Substitutions in a nanobody against a YCII-related domain protein

The target, a YCII-related domain-containing protein from Acidobacteriaceae: MPPTRPRAENIPRNLKPYFIALFRAGERWNQTEGAEDLPAQQLTFLRTQFEAGVYRAAGPITDGGPISAMAIIEADSLEAAKSVAAQDPAVVAARLVVEVHTALLPALDAVRAEY

The starting nanobody: EVQLQASGGGLVQAGGSLRLSCAASGRDFIVVVMAWFRQAPGKEREFVTAINLGDGSTSYTDSVKGRFTISRDNAKNTVYLEMNSLKPEDTAVYYCATEAYDLGKPVPFFPSWDYWGQGTQVTVSS

Predicted starting complex, target first:
């Protein structure tokens, strides 16, 4: 009869560590005075993180729920990921607050390899 | 782009009531929050109240809690501000505004306060 060894060895999904940043409205969410340039400043920051491969995927979450945006971060540590997310101009200005979590995801290298 | 039409202001005696309305129209946007701000002469524009169109949650600045109520009519894309027990300190131009994503532009991680109505005057006499 064929061997009965289970197929556990072929189930890895090539999961690797990433960091998930979740953004919520900060205490200055309704502050309009002096915040006119904040969207452009954040967009510039986001472009830099995408070009550097630090933000692998990111965008606003538009359903009106408590989470207003998310980012998938590639970094050497949780501390490094938290540090990058904290430099976001919208976080510095308290327009957003961010929390960063560890996660396991399929490797995004396959997506980048098709570039 | 979003266009906002605010109305309902006027002159009222202290203790009186007014109802403001703000209708939103336009295309290529996602409105997340509709809000009222006000500006008294010589003062900065300040937040008064908002309603989140996703979950219906509301927020109010402390000075209006218990006196003002924001509500919405999604079928008409309209929000209302019921103002009761009005005080002379409530005298201001009231602006409605949206926090919205403009799908015709690059979109940051938060909606923008880019769309404002023309304002409606509320005057409360003693």
């Amino acid at each position: 009869m064929p061997p009965t060894r289970p197929r556990a060895e072929n189930i890895p999904r090539n999961l690797k560590p990433y960091f998930i940043a979740l953004f919520r409205a900060g205490e200055r969410w309704n502050q309009t005075e002096g915040a006119e340039d904040l969207p452009a400043q954040q967009l510039t920051f986001l472009r830099t993180q995408f070009e550097a491969g630090v933000y692998r995927a990111a965008g606003p979450i538009t359903d009106g729920g408590p989470i207003s945006a998310m980012a998938i971060i590639e970094a050497d540590s949780l501390e490094a990921a938290k540090s990058v997310a904290a430099q976001d101009p919208a976080v510095v200005a308290a327009r957003l607050v961010v929390e960063v979590h560890t996660a396991l995801l399929p490797a995004l290298d396959a997506v980048r390899a098709e570039y | 782009e979003v266009q906002l039409q605010a109305s309902g202001g006027g002159l009222v005696q202290a203790g009186g009531s007014l109802r403001l309305s703000c209708a939103a129209s336009g295309r290529d946007f996602i409105v997340v929050v509709m809000a009222w701000f006000r500006q008294a002469p010589g003062k900065e524009r300040e937040f008064v109240t908002a309603i989140n169109l996703g979950d219906g949650s509301t927020s109010y600045t402390d000075s209006v809690k218990g006196r003002f109520t924001i509500s919405r009519d999604n079928a008409k894309n309209t929000v209302y501000l019921e103002m009761n027990s009005l005080k002379p300190e409530d005298t201001a131009v009231y602006y409605c505004a949206t926090e919205a994503y403009d799908l015709g532009k690059p979109v940051p991680f938060f909606p923008s306060w880019d769309y404002w109505g023309q304002g409606t005057q509320v005057t409360v006499s003693s």

Numbering runs sequentially along each chain, with no antibody scheme applied. The site on the target includes a helical face (L38, P39, Q42, L43, L46), neighbouring strand residues (F23, A58 to P60, A69, L96), and loops around W29 to T32, T62 to P66, and R95. The nanobody's CDR3 lies across the helix and strands, CDR1 and CDR2 meet the T62 loop, and framework aromatics lean on the W29 loop.

All structures and binding effects here come from computer modelling, and none is measured. Each step makes one substitution in the parent, meaning the best design up to that point.

1. The first step is Y to F at position 101 of the nanobody, in CDR3, where the tyrosine rests on the target's P60 and T62. This is predicted to diminish binding. F101 keeps both contacts, although binder V33 loses touch with target W29. Only a hydroxyl has been removed, so it may help position the ring or suit a partly exposed spot, but the contacts offer no clear explanation. The tyrosine stays.

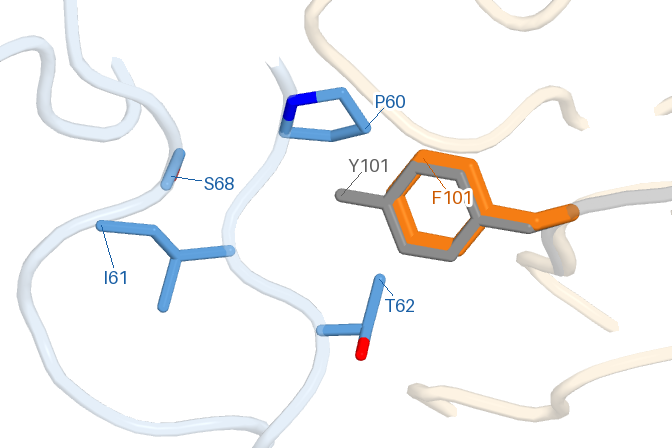
Y to F at position 101 beside target P60, I61, T62 and S68, with the old side chain gray, the new one orange and the target's residues blue. Only one of the repeated predictions is pictured each time, with dashes for its possible hydrogen bonds; a bond that most other predictions lack is treated as absent in the text.

2. N52 in CDR2 packs on target G64 and hydrogen-bonds to its backbone. With N to R at position 52, predicted binding is essentially unchanged. The arginine lies along target G64, G65 and P66, while binder V32 gains contacts with T62 and G64, and binder G54 a backbone hydrogen bond with G64. Meanwhile binder V33 leaves W29, P106 leaves L43, and P111 loses its hydrogen bond to R95. Gains and losses seem to cancel, and the parent is kept.

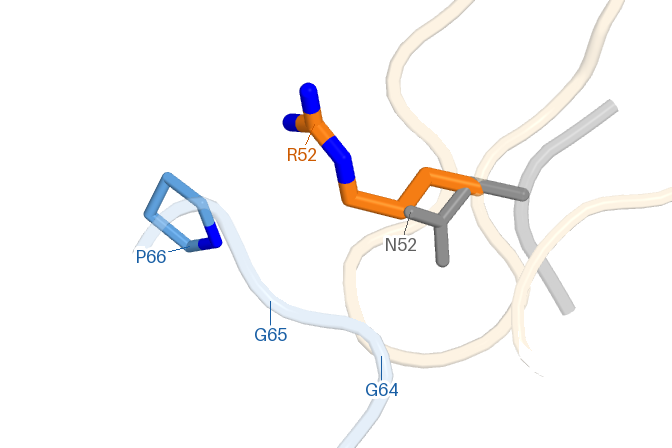
N to R at position 52, with target G64, G65 and P66.

3. Next is P to G at position 111, a CDR3 residue whose backbone hydrogen-bonds to target R95. The substitution is predicted to boost binding. G111 keeps that bond, and binder V33 loses its contact with W29, so no added contact accounts for the gain. Glycine allows backbone angles that proline forbids, which may let the loop settle with less strain. This variant becomes the parent.

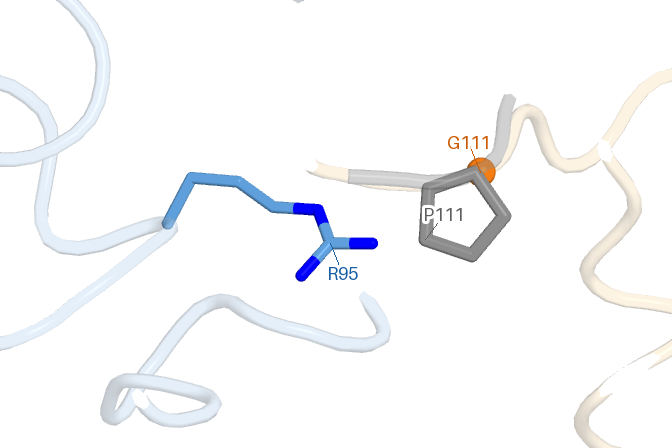
P to G at position 111, with target R95.

4. The same exchange, P to G, is made at position 106, where the CDR3 proline sits against L43 on the target's helix. Predicted binding diminishes sharply, and the model can no longer place the nanobody with confidence. Glycine removes both a small hydrophobic surface and a backbone restraint, and either could matter here. P106 is retained.

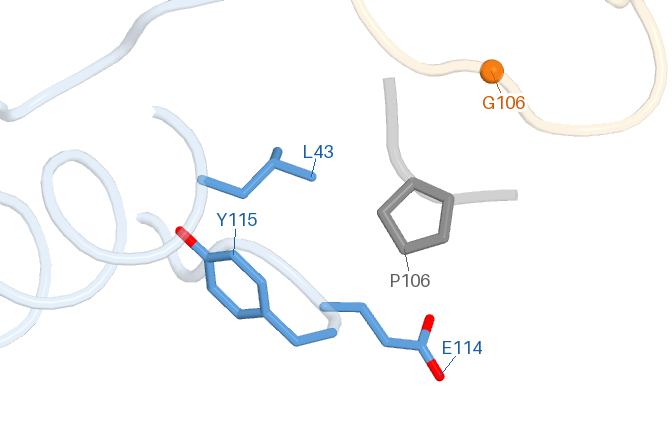
P to G at position 106, with the variant laid onto the parent's pose near target L43, E114 and Y115.

5. In CDR1, I30 packs against target T62, and this step changes I to N at position 30. A large loss of binding is predicted, with no reliable docking arrangement. Asparagine is similar in size but polar, so it probably makes a poor partner for the threonine's methyl group, or supports CDR1 less well. The parent stands.

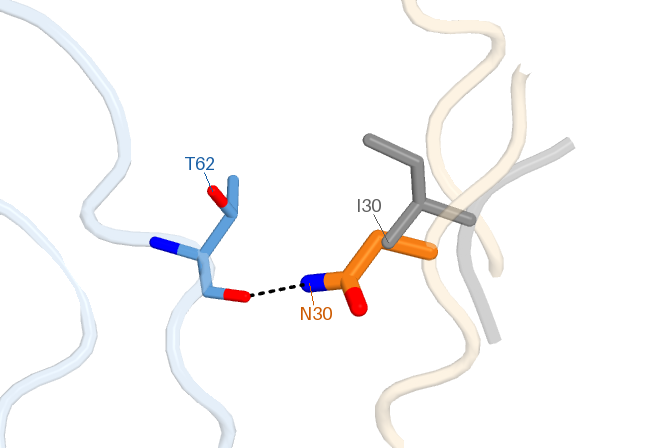
I to N at position 30, with target T62.

6. In the current parent, D55 of CDR2 makes a backbone-to-backbone hydrogen bond with target G64 and packs on G65. Changing D to N at position 55 is predicted to diminish binding. N55 only grazes G64. Since the lost bond belongs to the main chain, the side chain's effect is probably indirect: the carboxylate may hold the CDR2 turn in a shape that fits the target loop. The aspartate is kept.

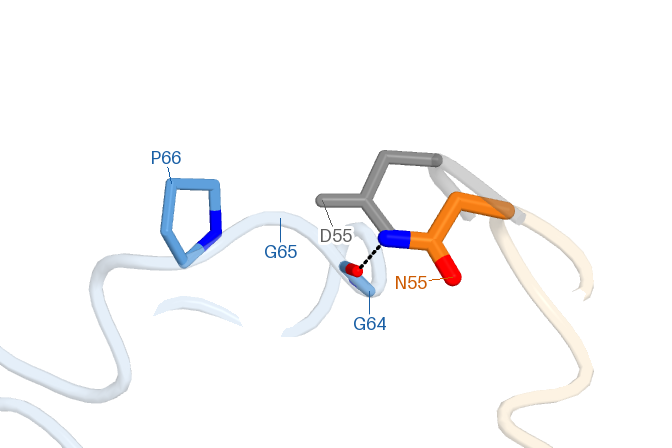
D to N at position 55, with target G64, G65 and P66.

7. This step takes F to H at position 109 in CDR3. The phenylalanine sits among target F23, Q42, L46, A58, G59 and A69, and its backbone hydrogen-bonds to Q42. Histidine is predicted to diminish binding greatly, and the complex has no dependable geometry. The pocket is mostly nonpolar, so a smaller ring whose nitrogens need hydrogen-bond partners is likely costly to bury. F109 remains.

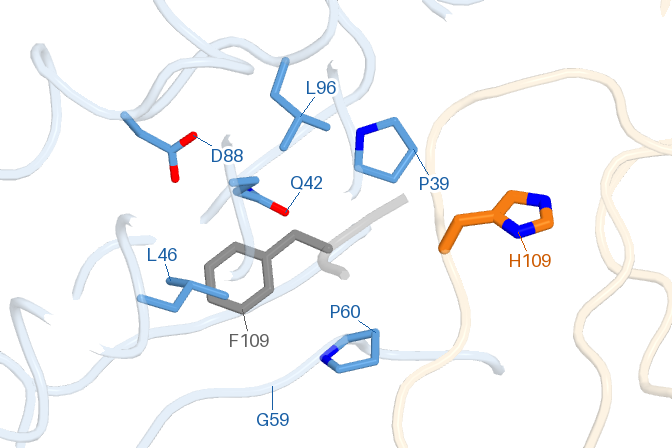
F to H at position 109, with the variant laid onto the parent's pose among target P39, Q42, L46, G59, P60, D88 and L96.

8. The adjacent P108 lies against P39 and L43 on the target's helix. P to I at position 108 brings a steep fall in predicted binding and leaves the placement of the nanobody uncertain. Isoleucine is amply hydrophobic, which suggests that the proline's compact shape or fixed backbone is what counts, perhaps by aiming binder F109 at its pocket. The substitution is dropped.

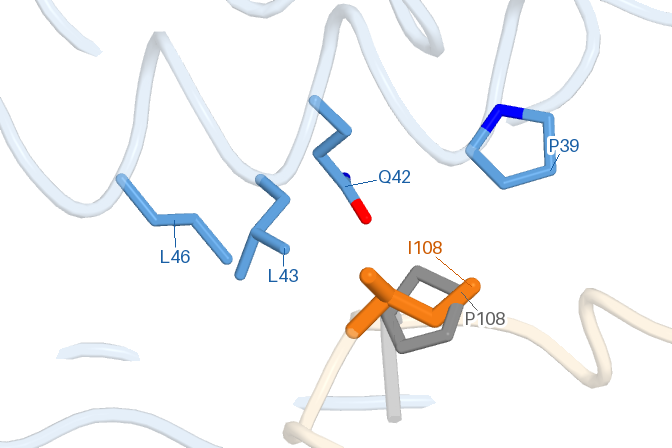
P to I at position 108, with target P39, Q42, L43 and L46.

9. Back at the proline that touches target L43, the substitution is P to V at position 106. It is predicted to diminish binding heavily, again without a trustworthy pose. Valine restores the nonpolar bulk that glycine lacks, so bulk alone appears insufficient, and the ring's hold on the backbone becomes the likelier explanation. The parent is unchanged.

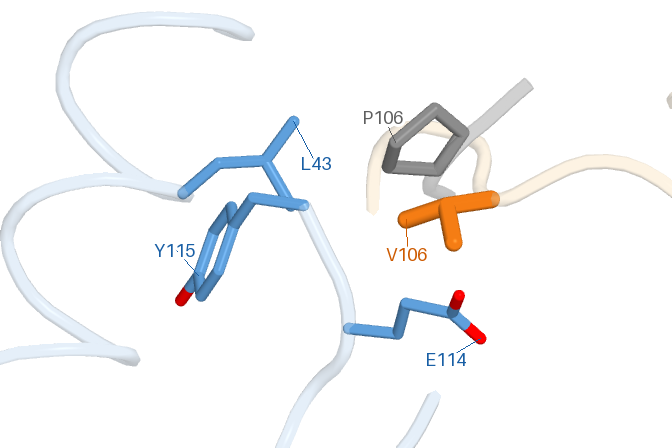
P to V at position 106, with the variant laid onto the parent's pose near target L43, E114 and Y115.

10. L53 in CDR2 only brushes target G64. For L to M at position 53, the prediction is diminished binding. The methionine makes no consistent contact with the target. So little is lost at the interface that the contacts hardly explain the result, though leucine may brace CDR2 better than the more flexible methionine does. L53 stays.

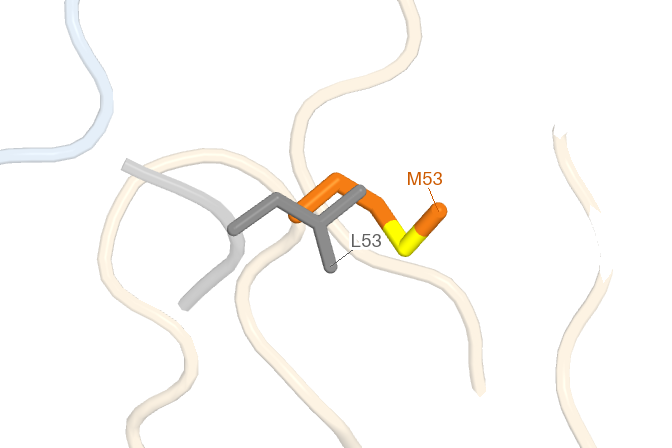
L to M at position 53, with no target residue close enough to be drawn.

11. Now comes P to V at position 108, replacing the proline that contacts target P39 and L43. Binding is predicted to diminish greatly, and no convincing complex emerges. Valine is nearer to proline in size than isoleucine is, so excess bulk is unlikely to be the whole story. Both replacements are beta-branched and lack the ring, which points to loop geometry. The proline is kept.

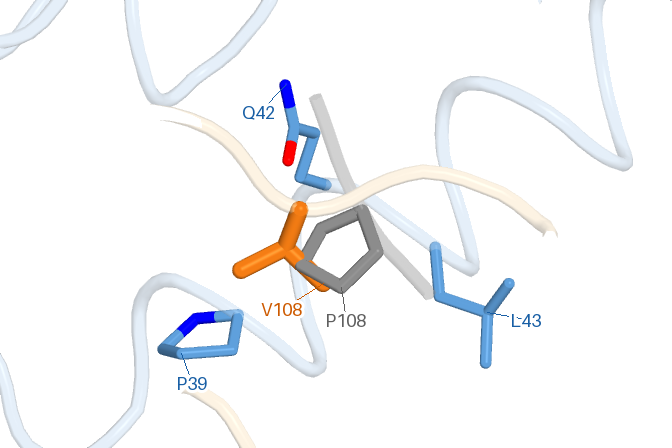
P to V at position 108, with target P39, Q42 and L43.

12. W113 in CDR3 packs on target W29, N30 and T32 and hydrogen-bonds to the backbone of W29. Swapping W to Y at position 113 is predicted to diminish binding severely, and the binding mode becomes uncertain. Tyrosine is aromatic and can donate a hydrogen bond, but it covers less area and holds its donor elsewhere. It probably cannot reproduce the indole's fit, and W113 remains.

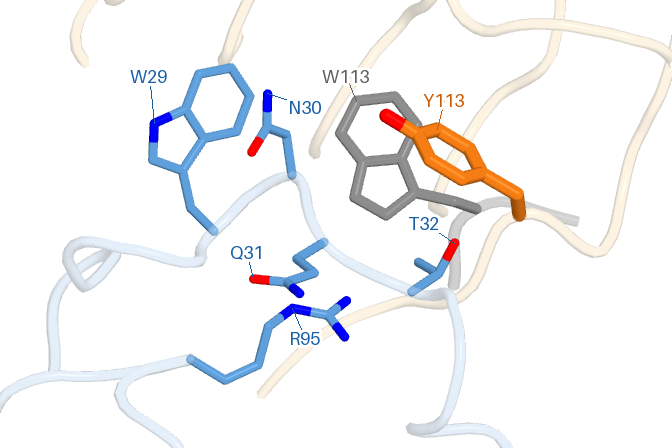
W to Y at position 113, with target W29, N30, Q31, T32 and R95.

13. This step tries P to A at position 106, again at the contact with target L43. The modelled result is a large drop in binding. A106 still packs on L43, so that contact alone is evidently not enough. Taken with glycine and valine, this suggests that proline's main job is to shape CDR3. The parent carries on.

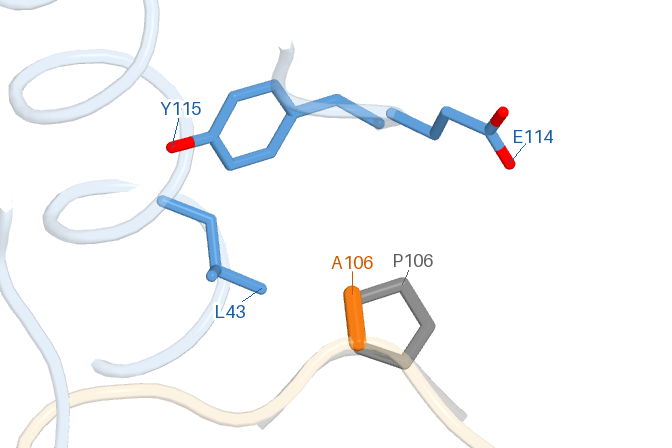
P to A at position 106, with target L43, E114 and Y115.

14. N to R at position 52 is made again, this time in the parent carrying G111, where N52 makes only marginal contact with target G64. The substitution is predicted to boost binding greatly. R52 hydrogen-bonds to the backbone of target G65, a sensible way for a long donor to engage a glycine-rich loop with exposed carbonyls. The only sequence difference from step 2 is at position 111, so the benefit appears to depend on that glycine. Perhaps the freer CDR3 keeps its grip while CDR2 engages. This variant is the new parent.

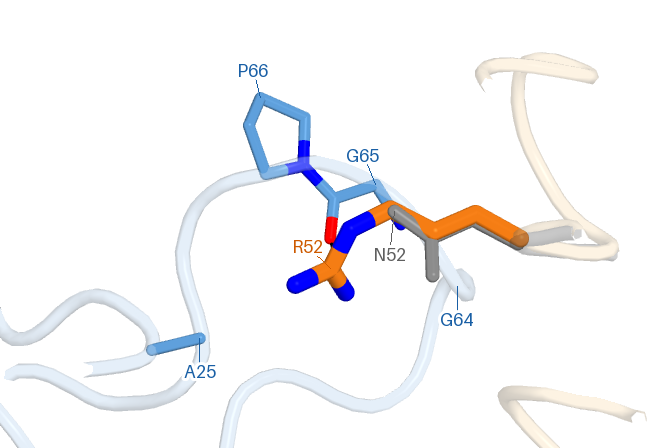
N to R at position 52, with target A25, G64, G65 and P66.

15. V32 of CDR1 packs on target T62 and G64 in this parent, and the substitution is V to Y at position 32. Predicted binding diminishes markedly. Y32 loses T62 and scarcely reaches G64. The ring is probably too large for the space where valine fits against the loop, so the valine is retained.

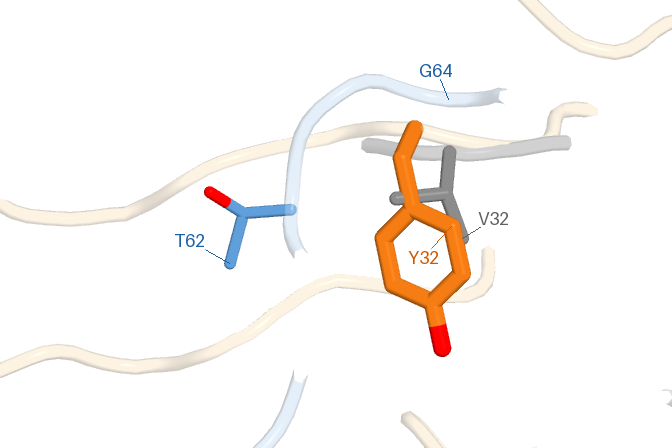
V to Y at position 32, with target T62 and G64.

16. Y101, still resting on target P60 and T62, is changed with Y to N at position 101. This is predicted to diminish binding by a wide margin, and the model finds no secure placement. A short amide presumably cannot cover P60 as an aromatic ring does. Phenylalanine's milder loss in step 1, on an earlier parent, suggests that the ring matters most and the hydroxyl adds something further. The tyrosine stays.

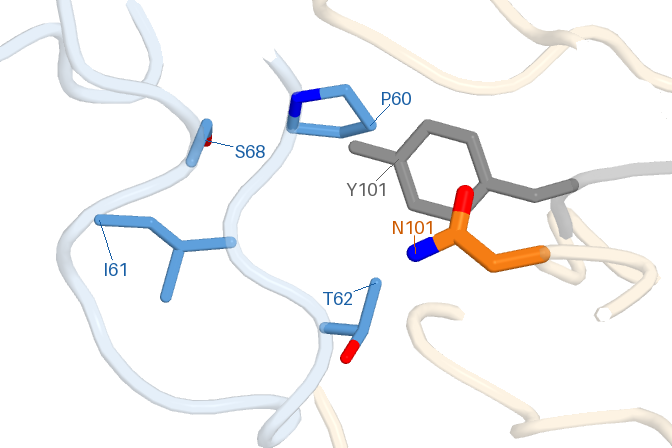
Y to N at position 101, with target P60, I61, T62 and S68.

The best design overall is the one from step 14, with P to G at position 111 and N to R at position 52. It has a confidently modelled interface and is predicted to bind far better than the starting nanobody.

Its sequence: EVQLQASGGGLVQAGGSLRLSCAASGRDFIVVVMAWFRQAPGKEREFVTAIRLGDGSTSYTDSVKGRFTISRDNAKNTVYLEMNSLKPEDTAVYYCATEAYDLGKPVPFFGSWDYWGQGTQVTVSS

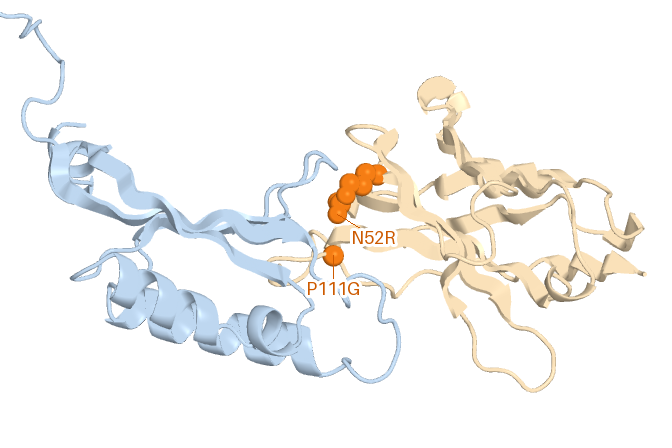
The whole final complex, with the target pale blue, the binder pale orange and the side chains that differ from the start shown as orange spheres.

For this target, the predictions favor a well-shaped, hydrophobic CDR3. Binder F109 fills the nonpolar pocket, P106 and P108 lie on the helix, Y101 covers P60 and T62, and W113 fits the W29 loop. Glycine is preferred to proline at 111. At the target's T62 to P66 loop, they favor aliphatic I30 and V32, backbone hydrogen bonding from a CDR2 that keeps L53 and D55, and R52 when paired with G111.

Other modelled contacts are untested by substitution. Binder F110 packs between the helix and target A90, R95 and L96, while V107 touches P60. Binder F37, F47, A50 and W116 line the W29 loop, and binder E99 and R45 form salt bridges with target R95 and E33, respectively.

The predictions argue against polar replacements at 30 or 109, a bulky ring at 32, smaller side chains at 101 or 113, and giving up the proline at 106 or 108. Even conservative swaps can lower predicted binding here, while a substitution that looks neutral in one parent can be worth retesting in another.